# Mutational analysis of an antibody Fv designed against an M3 family oligoendopeptidase

The target is an M3 family oligoendopeptidase from the TACK group: MPEKITAEDRERVALLQLITNSKHEFNKLSITQLTRLQELIEKKDYSHDKKAQKSKMKLLGKINVRLYELEEGRHPMG

Starting Fv, numbered sequentially along each chain: VH: QITLKESGPTLVKPTQTLTLTCTFSGFSLSTSRRIISWIRQPPGKALEWLASIFSKYYEYYNPSLKSRLTVTKDTSKNQVVLTMTNMDPVDTATYYCARVVKGSFHYWGQGTLVTVSS VL: DIQMTQSPSSLSTSVGDRVTITCRASQDISKYLAWYQQKPGKAPKLLIYDASNLQSGVASRFSGSGSGTDFTFTISSLQPEDVATYFCQQTRGKYRTFGQGTKLEIK

Structure prediction before any mutation:
């Protein structure tokens, strides 16, 4: 049985499609887009799937690094 | 008003593990992207940076002390925790936590003196 | 790692005098240098960040300049409340390092 696809699911996927697997991809998104993507990812509950939960937390980490760079003008590690 | 406060034991025996907690008010670790750092200062000596944490996958440590240090964030308690293993009398110092803004330590706790003695 | 060397180690001067403290980095740190004031029994206080930016709430008699490896901190007219130890810190690398400090006293 296919799961119900919501407007928020489509929005999350659309934002993710602007990102490739390199750190340069996050440079394409605005603070507003990154903040919205973070909210949409945080809403998804992957607690039942340990691999998916780990991937979620790593992606949230990368989004937070980019948001920090945009807000502070510096990478959090330097 | 943003404040930071260090808490933990003030006397530790050699070889024991030190655990220090930095508790924040005036901002939330769960809703803000902030780097918290630990710095120590032996009595009458220079400041020494120990560790910094942005998030679980973004922690960095003073290379000379890396094997002895662990830093973690507990966003639900609005706290950052430093653990330092195998304490020695030379580790006697005032320990500070601080918040990084634009690369510098804009906010400091009052500090806590930790004495390492048998 | 980036070593920071401060000069002088101590300084004794009169109220109203101009005070100059220097800090040298072992490699290019661009403008990424901070100056802190520390009074006895207190935590350090940030005075200047990015070499020359005065922190909010800090008196205008404090200033900083320089880039690359050579940096200068100045108090234009020393006040009694400026008795303290002053530290520079490089903020370029992820491994933060501090100068050894300059103890400032009044004659």
């Amino acid at each position: 049985m296919p799961e119900k696809i919501t407007a928020e699911d489509r929005e999350r996927v659309a934002l993710l499609q602007l990102i490739t697997n390199s750190k340069h991809e996050f440079n394409k998104l605005s603070i507003t887009q990154l903040t919205r993507l973070q909210e949409l990812i945080e809403k998804k509950d992957y607690s039942h799937d340990k691999k998916a939960q780990k991937s979620k937390m790593k992606l949230l980490g990368k989004i937070n690094v980019r948001l920090y760079e945009l807000e502070e003008g510096r990478h959090p590690m330097g | 008003q943003i404040t930071l406060k260090e808490s933990g034991p003030t006397l530790v025996k050699p070889t024991q593990t030190l655990t220090l907690t930095c508790t924040f008010s005036g901002f939330s670790l769960s809703t803000s992207r902030r780097i918290i750092s630990w710095i120590r200062q032996p009595p009458g000596k220079a400041l020494e940076w120990l560790a910094s944490i942005f998030s679980k996958y973004y922690e960095y440590y003073n290379p000379s002390l890396k094997s002895r240090l662990t830093v973690t964030k507990d966003t639900s308690k609005n706290q950052v925790v430093l653990t330092m293993t195998n304490m020695d009398p030379v580790d006697t110092a005032t320990y500070y936590c601080a918040r990084v803004v634009k690369g510098s330590f804009h906010y400091w706790g009052q500090g806590t003196l930790v004495t390492v003695s048998s | 790692d980036i070593q920071m060397t401060q000069s002088p180690s101590s300084l004794s001067t009169s109220v109203g005098d101009r005070v100059t403290i220097t800090c040298r980095a072992s490699q290019d740190i661009s403008k990424y240098l901070a100056w802190y004031q520390q009074k006895p029994g207190k935590a350090p206080k940030l005075l200047i960040y990015d070499a020359s930016n005065l922190q909010s709430g800090v008196a205008s008699r404090f200033s900083g300049s320089g880039s690359g490896t050579d940096f200068t901190f100045t108090i234009s007219s020393l006040q009694p409340e400026d008795v303290a130890t002053y530290f520079c810190q490089q903020t370029r690398g992820k491994y933060r390092t501090f100068g050894q400090g300059t103890k400032l006293e009044i004659k």

All structures and binding changes described here are computational predictions, not measurements.

## Variant 1

Heavy-chain Tyr57Phe/light-chain Asp50Tyr is predicted to bind more weakly than the starting design, which remains the parent. In the parent, heavy-chain Tyr57 rests against target Lys58, and light-chain Asp50 grazes target Arg74. The mutations remove a hydroxyl and a negative charge that may complement the arginine, but the variant cannot be placed reliably, so the cause is uncertain.

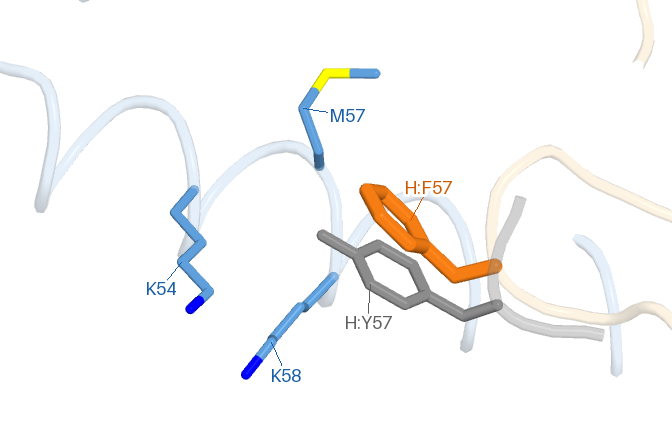
Heavy-chain Tyr57Phe is overlaid on the parent's pose, with the old side chain gray, the new one orange and target Lys54, Met57 and Lys58 blue. In every panel, a dashed line is a polar contact in that particular model; some don't hold up in repeat predictions, and the text doesn't count them.

## Variant 2

Heavy-chain Ile35Trp/light-chain Lys94His leaves predicted affinity essentially unchanged and is not retained. The tryptophan keeps contact with target Tyr68 but exchanges Pro76 for Val65, while the histidine replaces packing against target Met77 with a hydrogen bond to its backbone. Heavy-chain Tyr58 gains a hydrogen bond to the target backbone and heavy-chain Tyr60 loses one, so gains and losses plausibly cancel.

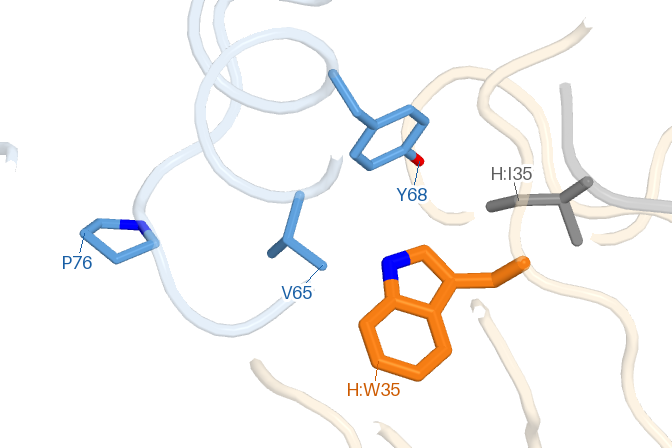
Heavy-chain Ile35Trp is shown with target Val65, Tyr68 and Pro76.

## Variant 3

Heavy-chain Arg33Tyr/Phe54Leu is expected to enhance affinity and becomes the parent. Tyr33 gives up the arginine's hydrogen bond to target Asn64 and salt bridge to Glu71, but still lies against target Leu67 and Tyr68. The smaller Leu54 releases target Pro76 while keeping Asn64, Val65 and Tyr68.

Neighboring heavy-chain residues gain polar contacts: Arg34 pairs with target Glu71, Ser55 hydrogen-bonds to target Asn64, and Tyr57 leaves target Lys58 to hydrogen-bond to Glu42. This rearrangement may supply the benefit, which cannot be assigned to either mutation alone.

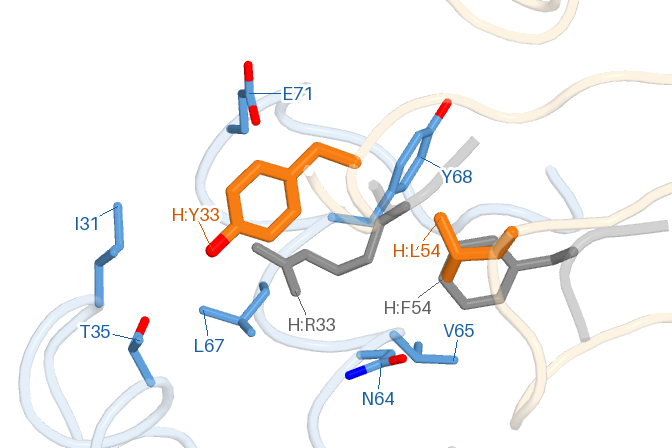
Heavy-chain Arg33Tyr/Phe54Leu is shown with target residues including Asn64, Val65, Leu67, Tyr68 and Glu71.

## Variant 4

Heavy-chain Ser32Lys/light-chain Tyr32Arg is superior by the score, and both mutations carry forward. Neither serine nor lysine engages the target steadily in this comparison. The light-chain arginine replaces a ring packed against target Arg74 with a like charge, and heavy-chain Arg34 loses its salt bridge to target Glu71. These contacts do not explain the improvement.

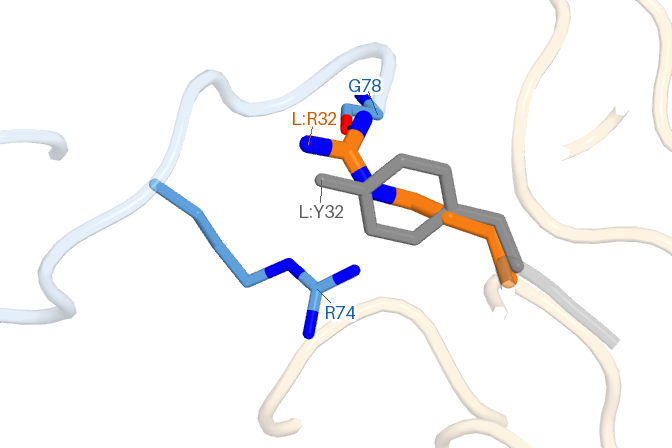
Light-chain Tyr32Arg is shown with target Arg74 and Gly78.

## Variant 5

With heavy-chain Tyr57His/Tyr58Asp/Gly103Asp, the Fv is predicted to bind far more weakly, and the parent stands. The parent's Tyr57 hydrogen-bonds to target Glu42 and covers Met57 and Leu60, its Tyr58 covers target Val65, Pro76 and Met77, and its Gly103 just reaches target Arg74. No dependable pose emerges for the variant, but replacing two tyrosines with smaller, more polar residues probably suits these largely hydrophobic surfaces poorly.

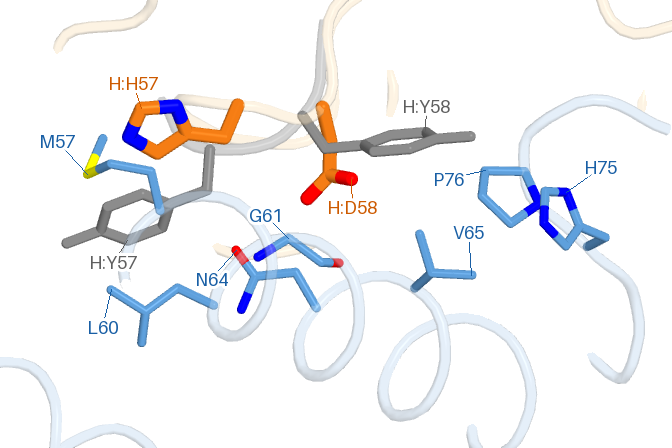
Heavy-chain Tyr57His/Tyr58Asp is overlaid on the parent's pose near target Met57, Leu60, Val65 and Pro76.

## Variant 6

Light-chain Gly93Leu/Arg96Asp is expected to reduce affinity and is set aside. Position 93 stays marginal to target Met77, whereas Asp96 loses the arginine's hydrogen bond to that residue's backbone. Heavy-chain Ser55 and Tyr57 also lose their hydrogen bonds. New polar contacts from heavy-chain Lys32, Tyr33 and Arg34 to target glutamates apparently fail to compensate.

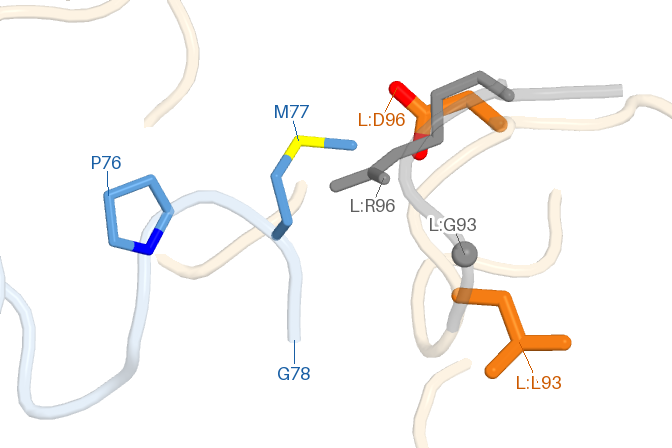
Light-chain Gly93Leu/Arg96Asp is shown with target Pro76, Met77 and Gly78.

## Variant 7

By the score, heavy-chain Lys102Asp/light-chain Thr91Tyr is far inferior to the parent, which is kept. The backbone hydrogen bond from heavy-chain position 102 to target Arg74 disappears, and the tyrosine, like the threonine, makes only glancing contact. Heavy-chain Tyr60 and light-chain Arg96 lose their bonds to the target backbone. Repulsion between the new aspartate and target Glu72 may help unsettle the target's Arg74–Gly78 loop.

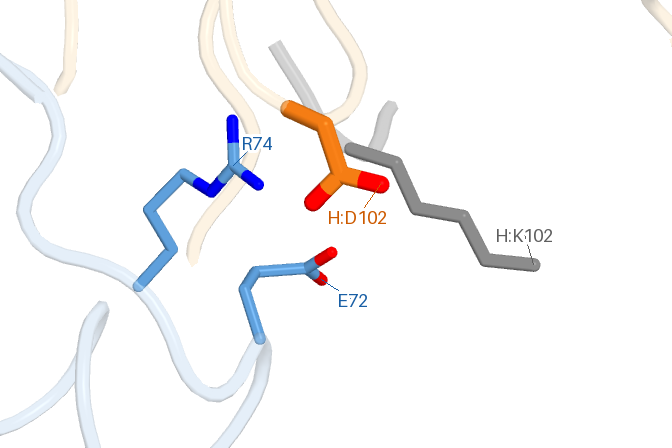
Heavy-chain Lys102Asp is shown with target Glu72 and Arg74.

## Variant 8

Heavy-chain Ser55Asp/light-chain Arg96Tyr is expected to reduce affinity sharply and is discarded. Both replaced residues form hydrogen bonds in the parent, the serine to target Asn64 and the arginine to the backbone of target Met77. Disrupting these bonds is a plausible cause, although the variant's placement is too uncertain to confirm it.

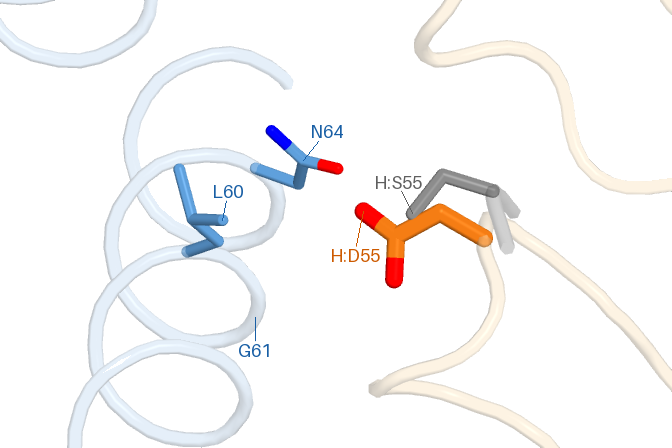
Heavy-chain Ser55Asp is overlaid on the parent's pose beside target Leu60, Gly61 and Asn64.

## Variant 9

Heavy-chain Tyr57Arg/Gly103Val is predicted to bind much more weakly, leaving the parent in place. The variant's contacts cannot be established. A flexible, charged arginine may fail to reproduce the tyrosine's fit against target Glu42, Met57 and Leu60, and valine may strain the binder loop where glycine skims target Arg74.

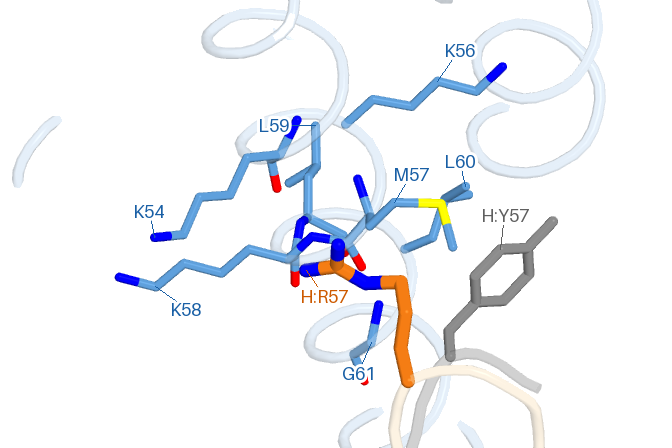
Heavy-chain Tyr57Arg is overlaid on the parent's pose near target Lys54, Met57, Lys58 and Leu60.

## Variant 10

A large reduction in affinity is expected for heavy-chain Tyr33Asn/light-chain Gly93Pro, so neither mutation is kept. The parent's tyrosine lies against target Tyr68 and Glu71, while its glycine brushes target Met77. Lost aromatic packing or a proline-restricted backbone could be responsible, but there is no trustworthy pose to distinguish them.

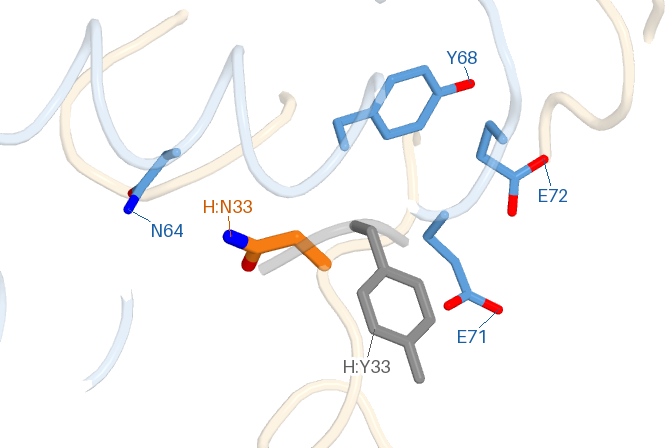
Heavy-chain Tyr33Asn is overlaid on the parent's pose with target Asn64, Tyr68, Glu71 and Glu72.

## Variant 11

Heavy-chain Tyr57His/Tyr60Glu is inferior by the score and is not adopted. His57 still meets target Met57 and Leu60 but no longer bonds to Glu42. Glu60 likewise keeps target Met77 but loses the hydrogen bond to the Pro76 backbone. Because much of the packing survives, the missing hydrogen bonds are a likely cost.

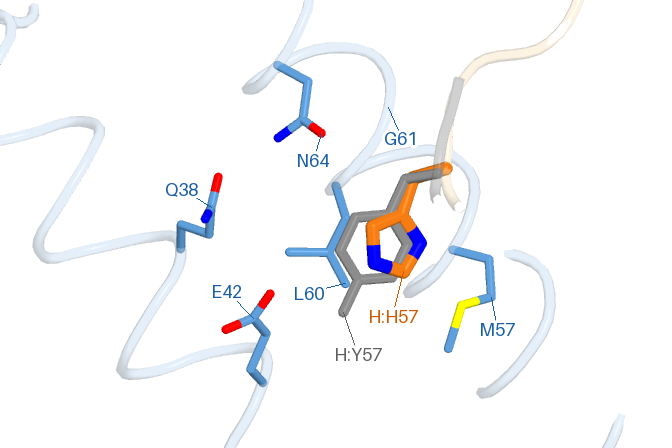
Heavy-chain Tyr57His is shown with target residues including Glu42, Met57 and Leu60.

## Variant 12

Heavy-chain Tyr33Gly/light-chain Thr91Tyr is predicted to bind more weakly, and the parent is retained. Glycine leaves only faint contacts in place of the ring's packing against target Tyr68 and Glu71, and the pose shifts. The previously peripheral light-chain position 91 gains a backbone hydrogen bond to target Arg74, and heavy-chain Lys32 pairs with target Glu39. However, heavy-chain Ile35 and Leu54 lose target Pro76 and Val65, respectively, and heavy-chain Tyr57 loses its hydrogen bond, which may outweigh the gains.

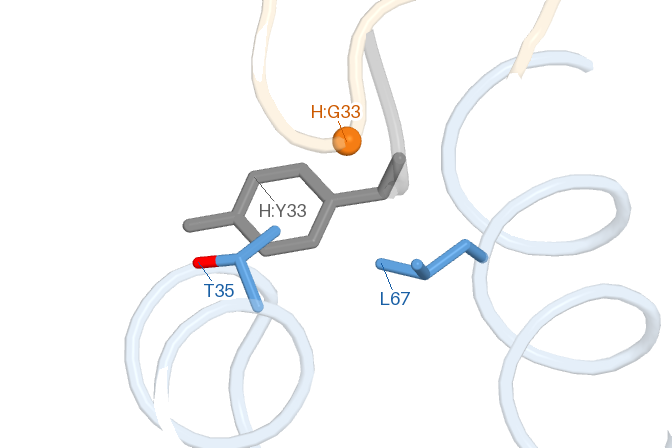
Heavy-chain Tyr33Gly is shown near target Thr35 and Leu67, with the parent overlaid on the new pose.

## Variant 13

Heavy-chain Arg34Asn/Ser55Thr with light-chain Arg32Ser is expected to reduce affinity greatly and is dropped. Heavy-chain position 34 has no stable target contact before or after. Heavy-chain Thr55 keeps a hydroxyl yet loses the bond to target Asn64, perhaps because of its added methyl, and heavy-chain Tyr57 loses its bond to target Glu42. Removing the light-chain positive charge beside target Arg74 does not rescue the combination.

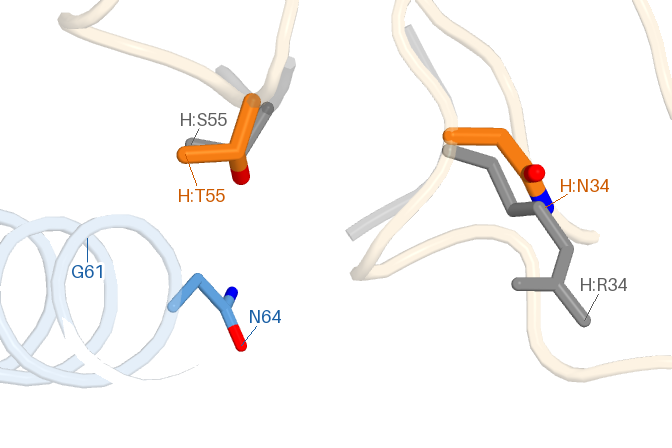
Heavy-chain Arg34Asn/Ser55Thr is shown with target Gly61 and Asn64, with the parent overlaid on the new pose.

## Variant 14

Heavy-chain Ile35Phe/Tyr60Asn with light-chain Thr91Asp is predicted to bind more tightly and becomes the parent. The phenylalanine extends the isoleucine's packing on target Tyr68 and Pro76 to Met77 and Gly78. The asparagine bonds to the target backbone at Met77, where the tyrosine used Pro76, and the aspartate turns a marginal contact into a salt bridge with target Arg74.

Heavy-chain Trp49, Ser52 and Tyr58 also gain contacts with this target loop, although some earlier contacts to Met77 are lost. Fuller engagement of the loop probably underlies the gain, with no single mutation isolated.

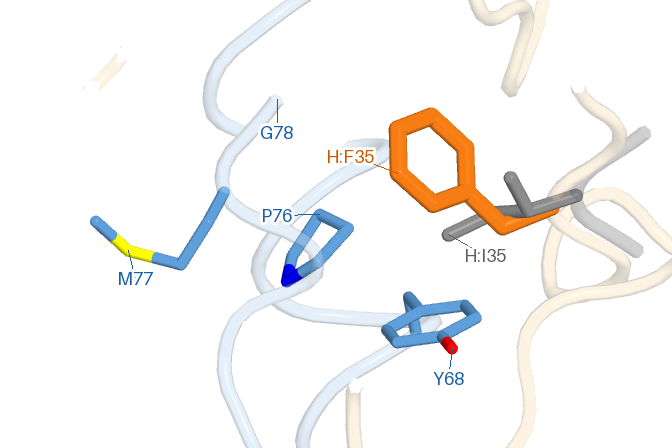
Heavy-chain Ile35Phe is shown with target Tyr68, Pro76, Met77 and Gly78.

## Variant 15

Heavy-chain Lys32Arg/Tyr33Arg/Phe35Ile is inferior by the score and is not carried forward. Arg32 loses the lysine's contact with target Gln38, and Arg33 gains a salt bridge to target Glu71 but leaves Tyr68. Ile35 reaches only target Tyr68 and Pro76, and heavy-chain Trp49 and Ser52 release target Gly78. The restored salt bridge seems insufficient to offset these losses.

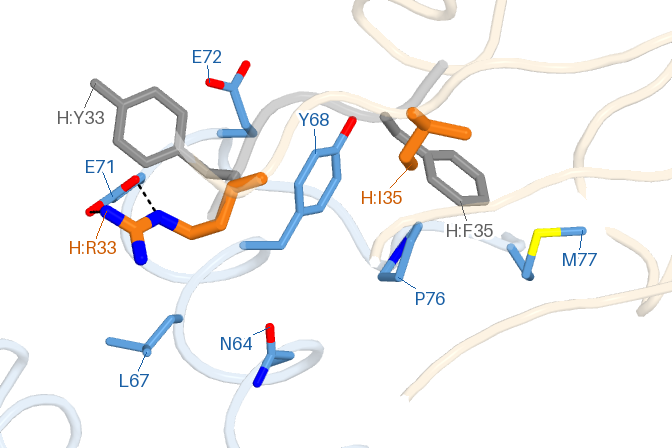
Heavy-chain Tyr33Arg/Phe35Ile is shown with target residues including Leu67, Tyr68, Glu71, Pro76 and Met77.

## Final design and target preferences

The best design is variant 14, which carries heavy-chain Ser32Lys/Arg33Tyr/Ile35Phe/Phe54Leu/Tyr60Asn and light-chain Tyr32Arg/Thr91Asp. It is predicted to bind far more tightly than the starting Fv, and its interface is modelled with moderate confidence.

Final sequence: VH: QITLKESGPTLVKPTQTLTLTCTFSGFSLSTKYRFISWIRQPPGKALEWLASILSKYYENYNPSLKSRLTVTKDTSKNQVVLTMTNMDPVDTATYYCARVVKGSFHYWGQGTLVTVSS VL: DIQMTQSPSSLSTSVGDRVTITCRASQDISKRLAWYQQKPGKAPKLLIYDASNLQSGVASRFSGSGSGTDFTFTISSLQPEDVATYFCQQDRGKYRTFGQGTKLEIK

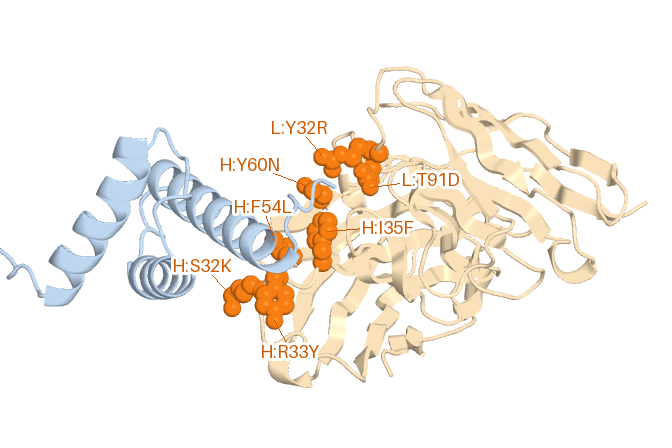
The final complex is shown with the target pale blue, the binder pale orange and side chains that differ from the start as orange spheres.

On the target's helical surface, the predictions favor aromatic and aliphatic packing supported by neutral hydrogen-bonding groups. Heavy-chain Tyr33 and Leu54 meet target Tyr68, heavy-chain Tyr58 covers target Val65, and the small heavy-chain Ser55 bonds to target Asn64. Heavy-chain Tyr57 offers both a ring for target Met57 and Leu60 and a hydroxyl for target Glu42.

At the target's Arg74–Gly78 loop, they favor phenylalanine at heavy-chain 35 and hydrogen bonds to the target backbone from heavy-chain Ser52, Tyr58 and Asn60 and light-chain Arg96. Target Arg74 is held by light-chain Asp50 and Asp91 and by a backbone hydrogen bond with heavy-chain Lys102.

The predictions disfavor replacing heavy-chain Ser55, Tyr57 or light-chain Arg96, removing the ring at heavy-chain 33, and placing tyrosine at light-chain 91 or acidic residues at heavy-chain 58, 60, 102 or 103. Because every variant combines mutations, each of these positional preferences remains an inference.